Student: A tyrosine sits midway along a strand of our target, chloroplastic 30S ribosomal protein S16, facing a 90-residue minibinder.

The target is: MVKLRLKRCGRKQRAVYRIVAIDVRSRREGRDLRKVGFYDPIKNQTYLNVPAILYFLEKGAQPTETVQDILKKAGVFKEFGSNQTKLNELRK

The starting binder is: GRHVVMEYETIERIGNVYVYMKGYVEFDDDKRSYMMTLYLYIYDEEGRLLDDWRYVFTLTTKEVKSPEAIAEVARRFIKEFIREWIKENQ

Co-folded model of the target and the binder:
């Protein structure tokens, strides 16, 4: 099972986060499959690699609650549904 | 609620890539804040798309006084992000 979750980095009082795709079934400590974003809650900055995120979501990856909120705020889920409809229309 | 107060579109050369930035600034009346959403497309010198990112950045009216001001601050952060991206994707 692949999850999209925050991975804390930076200093103790200046925590920033990478958004990573991770296989939770891998051996000890799990290995990150791919970094798909960056989130700084102190500066209110978010960077998202949208194609990578959509790829993992299409493959059934499950975002944690916090990652889901980040993606919703950035409009990624609207594109997920809308992108499929638009592609079908273009193939006509 | 939030409503769009400015559209934004530019292209910049940073190092050996071109970065096309398109998006908008919204104002949230309740939070009294500006939120900028930018679609970032990174191209090589031949026009090939190398990567595709979305950037979201929020500042309050205590921090900036106009949508142009948040865009200027965001542009500085984006330049730093792209320079780091180049180092990682040489």

How do they meet?

Tutor: The binder's fifth strand pairs with the target strand carrying that tyrosine, Tyr47. All structures and outcomes here are computed predictions, untested by experiment. Each round mutates the template, meaning the best binder so far, and is compared with it.

Student: What does W53S/Y55V do?

Tutor: It brings a large predicted loss. In the template, binder Trp53 lies against target Tyr47, Leu48 and Asn49, while binder Tyr55 touches Tyr47 and hydrogen-bonds to target Gln45. The variant cannot be placed reliably, perhaps because small side chains cannot cover this surface.

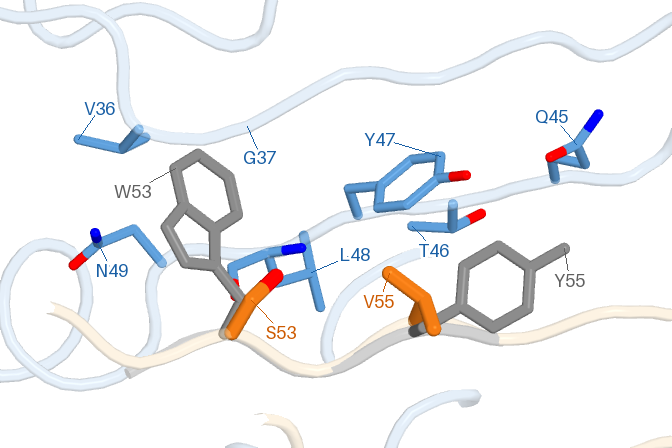
W53S/Y55V overlaid on the template's pose near target Gln45, Tyr47 and Asn49, with old side chains gray, new ones orange and target residues blue. In every panel, a dashed line is a polar contact in that particular model; the text follows the consensus of the predictions, so the two can differ.

Student: And Y20R/F57V?

Tutor: The predicted effect is positive, and this becomes the template. Binder position 20, on the second strand, has no lasting target contact either way, and Val57 rests on target Gln45 as phenylalanine does. The contacts explain little, and neither mutation can be credited alone.

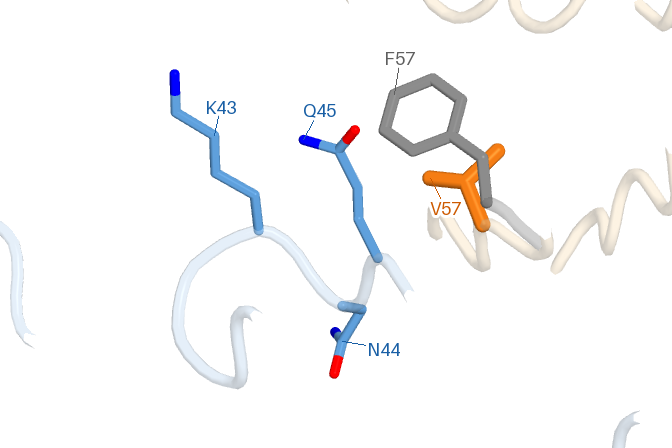
F57V beside target Lys43, Asn44 and Gln45.

Student: What about Y39H/F81I?

Tutor: It is predicted to destabilize the complex greatly, leaving no dependable pose. Binder Tyr39 only grazes target Glu79, whereas Phe81, on the binder's helix, presses against target Phe38 and Tyr47. Breaking that aromatic cluster is the likelier cause, though the pair leaves this open.

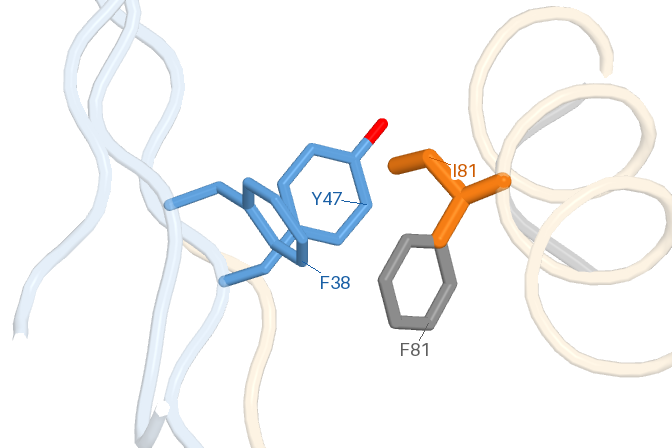
F81I overlaid on the template's pose, with target Phe38 and Tyr47.

Student: How does V56L fare?

Tutor: The prediction is essentially unchanged. Leucine keeps valine's backbone hydrogen bond to target Thr46 and its contact with target Ala74. It adds packing against Thr46, with no evident benefit, so valine stays.

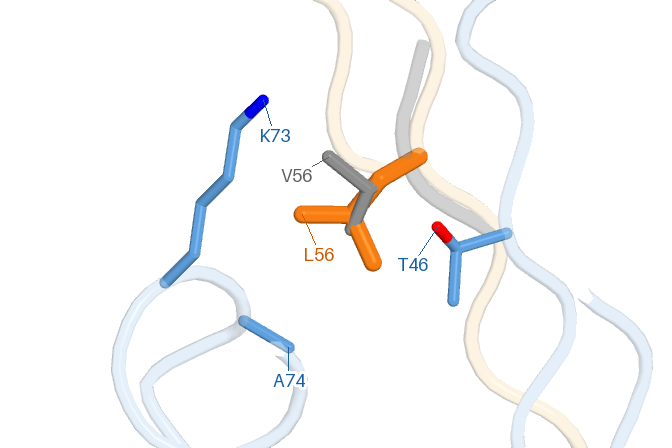
V56L near target Thr46, Lys73 and Ala74.

Student: What happens with W53L?

Tutor: The predicted effect is negative. In this template, tryptophan spans target Val36 to Phe38 and Tyr47 to Asn49, while leucine reaches only Asn49. New contacts elsewhere, including binder Leu40 against Tyr47, apparently cannot replace the broad ring.

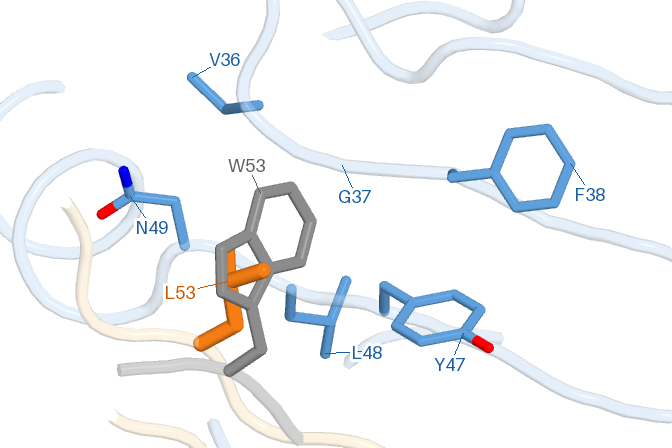
W53L among target Val36, Phe38, Tyr47 and Asn49.

Student: And V56L/T58K?

Tutor: A large predicted loss. Both backbone bonds survive and lysine leans on target Asn44, but binder Phe81 loses touch with target Phe38. Since V56L alone is neutral, suspicion falls on the lysine.

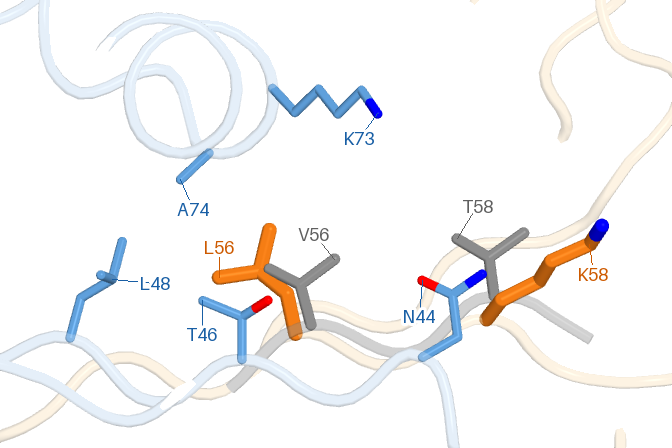
V56L/T58K with target Asn44, Thr46, Lys73 and Ala74.

Student: What comes of R54F/V56H?

Tutor: The predicted effect is strongly negative. Binder Arg54 forms a salt bridge with target Glu79 and a hydrogen bond to the backbone of target Ala74. Phenylalanine lies against target Leu48 and Val50 but can make neither bond, and histidine gives up valine's contact with Ala74. Strand pairing persists, suggesting that side-chain links to the target's helical region matter too.

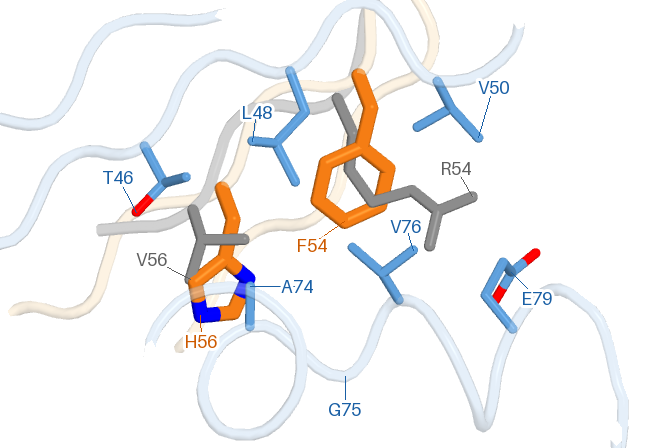
R54F/V56H near target Leu48, Val50, Ala74 and Glu79.

Student: What does D52I do?

Tutor: It is predicted to stabilize the complex and joins the template. Both side chains rest against target Pro51, but that nonpolar ring plausibly suits isoleucine better than a carboxylate, which prefers water.

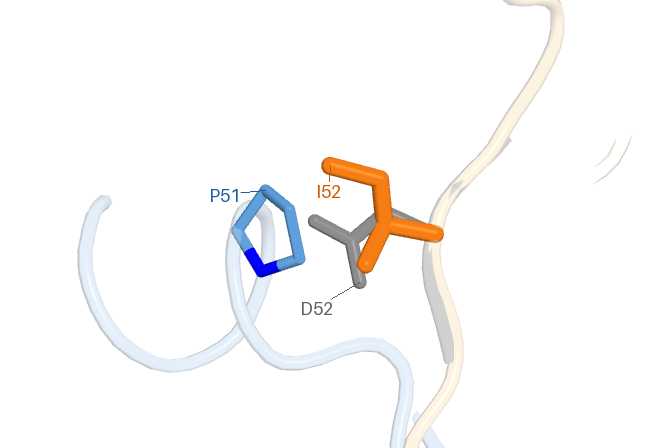
D52I beside target Pro51.

Student: How about T58Y?

Tutor: That gives a predicted loss. Tyrosine keeps threonine's backbone bond to target Asn44 and adds nothing, so the contacts offer no clear reason.

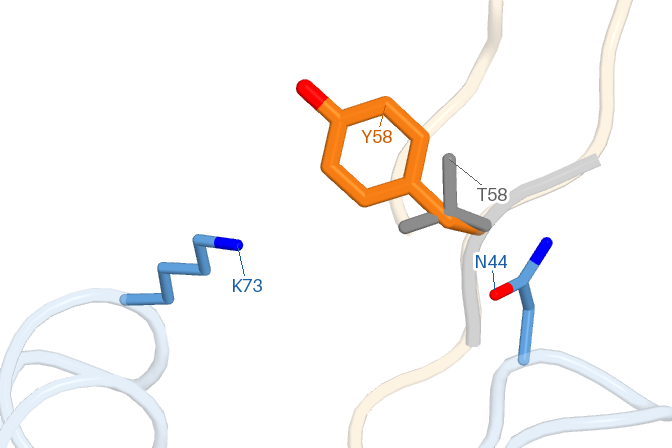
T58Y near target Asn44 and Lys73.

Student: And W53F/V57L?

Tutor: The predicted effect is neutral, so the template stands. Phenylalanine covers target Tyr47 to Asn49 but not Val36 to Phe38, and leucine still meets target Gln45. Binder Arg54 loses its salt bridge, while binder Tyr39 gains a hydrogen bond to target Glu79 and binder Ile52 a backbone bond to target Val50. These changes may offset one another.

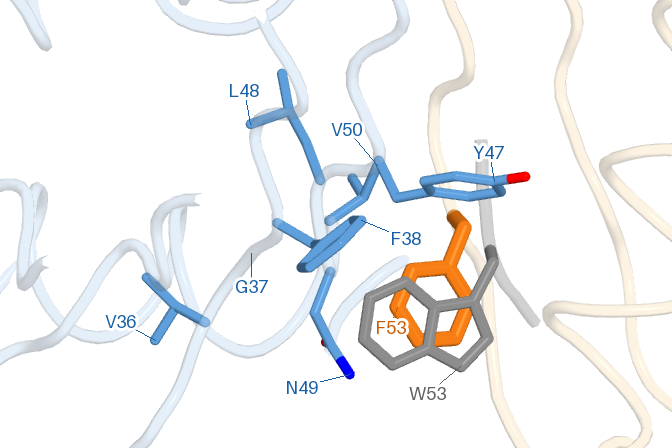
W53F among target Val36, Phe38, Tyr47 and Asn49.

Student: What happens with Y39R/E88R?

Tutor: Little changes in the prediction, and neither is kept. Binder position 39 goes from brushing target Glu79 to forming a salt bridge with it. Binder position 88 trades its bridge to target Lys35 for contact with target Phe38, so one charge pair may simply replace another.

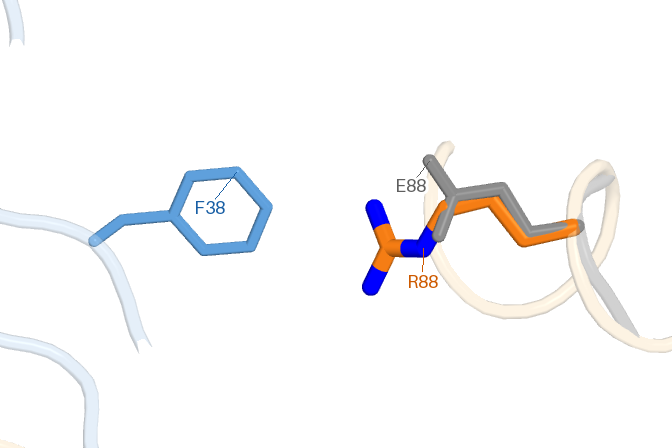
E88R beside target Phe38, with the template overlaid on the variant's pose.

Student: How does F81Y/E84M fare?

Tutor: It is predicted to destabilize the complex severely. Tyrosine still meets target Phe38 and Tyr47, and binder position 84 has no consistent partner before or after, yet the binder shifts on the target. The added hydroxyl may fit poorly, but methionine could also contribute.

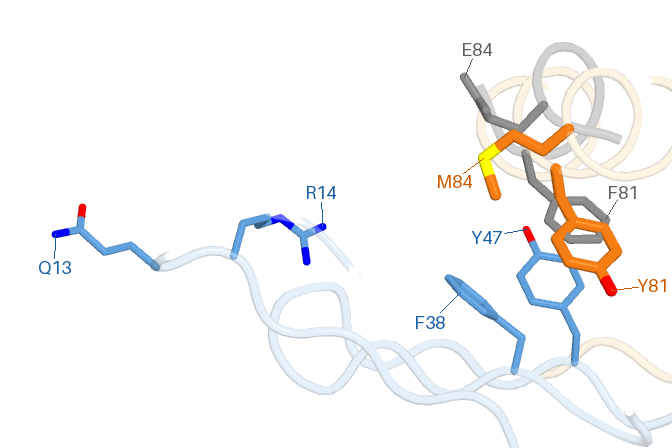
F81Y/E84M with target Gln13, Arg14, Phe38 and Tyr47.

Student: And T58K by itself?

Tutor: The predicted loss is large. The backbone bond to target Asn44 remains, but binder Val56 parts from target Ala74. Target Lys73 is nearby, so repulsion between positive charges is a reasonable inference.

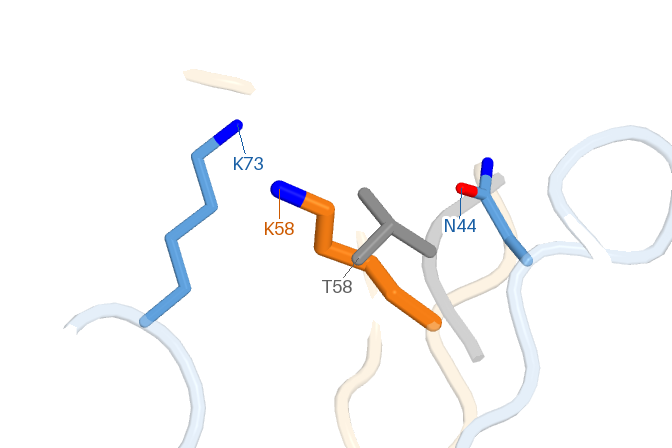
T58K near target Asn44 and Lys73.

Student: What about M35Q?

Tutor: Its predicted effect is strongly negative. Met35, on the binder's fourth strand, just brushes target Lys73, and glutamine makes no persistent contact. Contacts even appear elsewhere, such as binder Tyr39 with target Leu90. A nonpolar side chain may be needed here, but the contacts do not explain so large a loss.

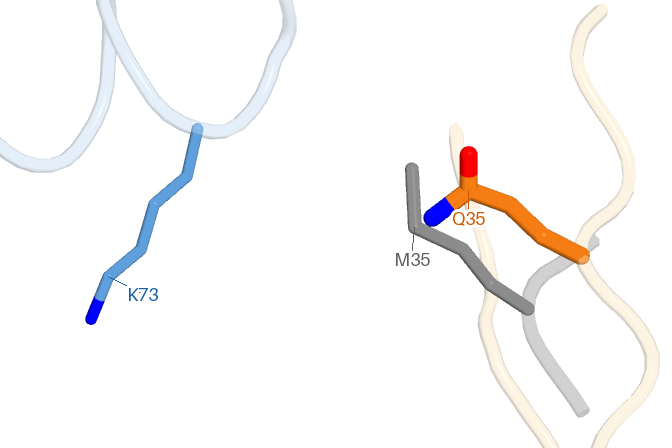
M35Q beside target Lys73.

Student: What does I52S/Y55A do?

Tutor: It is predicted to make little difference and is not kept. Serine only skims target Pro51. Alanine still touches target Tyr47, but binder positions 55 and 57 both let go of target Gln45. Why this is tolerated is unclear, though it hints that the first round's loss owes more to W53S.

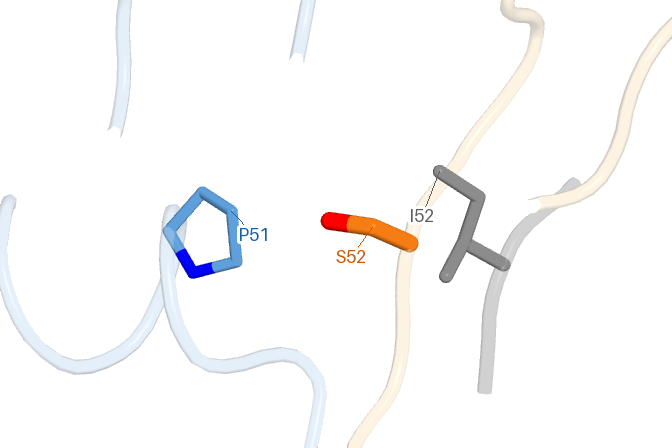
I52S beside target Pro51.

Student: And T58E?

Tutor: The prediction stays about level, so threonine remains. Glutamate keeps the backbone pairing with target Asn44, adds another hydrogen bond there and forms a salt bridge with target Lys73. Its tolerance fits the charge explanation for lysine, although an exposed salt bridge often adds little.

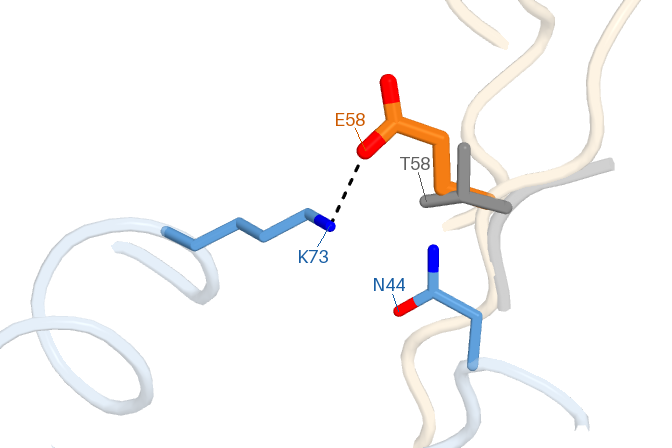
T58E near target Asn44 and Lys73.

Student: How about T58V/F81I?

Tutor: A large predicted loss, with no trustworthy pose. In the template, Thr58 pairs with target Asn44 and Phe81 meets target Phe38 and Tyr47. Both rounds containing F81I end this way, which implicates it without isolating it.

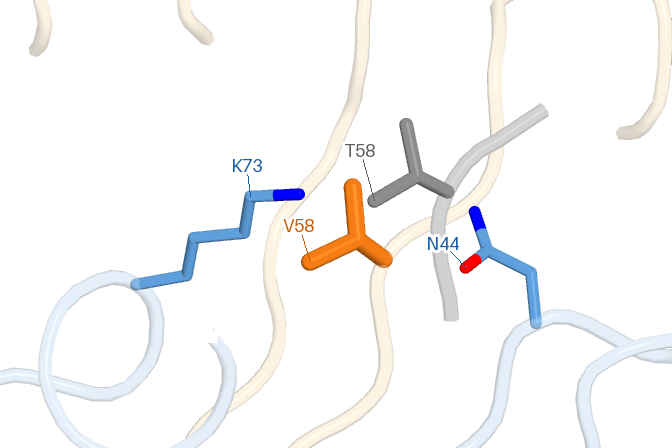
T58V overlaid on the template's pose, near target Asn44 and Lys73.

Student: What comes of Y39N/F77R?

Tutor: A predicted gain, and both enter the template. Asparagine, like tyrosine, hardly reaches target Glu79. On the binder's helix, Phe77 merely rests against target Lys43 and Gln45, whereas Arg77 hydrogen-bonds to the Lys43 backbone, to Gln45 and, through its own backbone, to target Tyr47. That polar network is a plausible cause, though Y39N may share the credit.

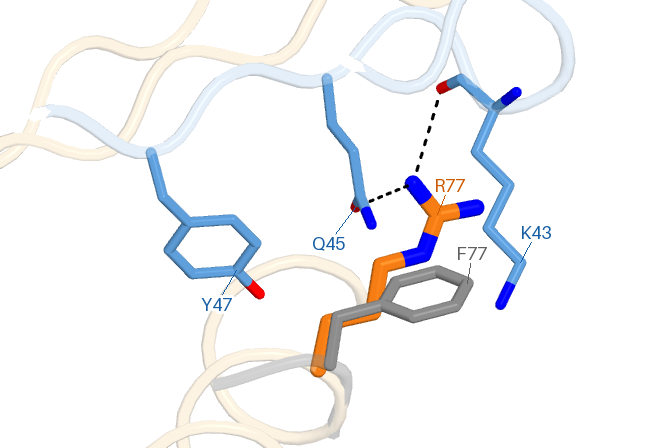
F77R with target Lys43, Gln45 and Tyr47.

Student: Which design ranks highest overall?

Tutor: The one carrying Y20R/Y39N/D52I/F57V/F77R, a large predicted gain over the start, with a confidently modelled interface.

Its sequence is: GRHVVMEYETIERIGNVYVRMKGYVEFDDDKRSYMMTLNLYIYDEEGRLLDIWRYVVTLTTKEVKSPEAIAEVARRRIKEFIREWIKENQ

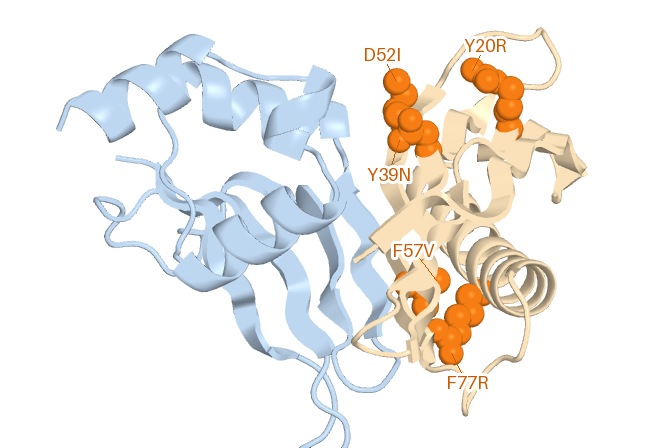
The final complex, with the target pale blue, the binder pale orange and side chains that differ from the start as orange spheres.

Student: So what does this target want from a binder?

Tutor: The predictions favor a strand whose positions 54, 56 and 58 pair with the backbones of target Leu48, Thr46 and Asn44. Around target Tyr47 and Phe38, they favor an aromatic ring at binder position 53 and, judging from paired mutations, phenylalanine at 81. Nonpolar side chains suit binder position 52, against target Pro51, position 56, against target Ala74, and apparently position 35. The preferred design also has Arg54 reaching target Glu79 and Ala74, and Arg77 bonding to target Lys43 and Gln45.

On the binder, the predictions argue against lysine or tyrosine at 58, glutamine at 35, losing the ring at 53, and replacing Arg54 and Val56 together with aromatic residues. They also advise caution in altering Phe81, and against assuming that an extra contact means a more stable complex.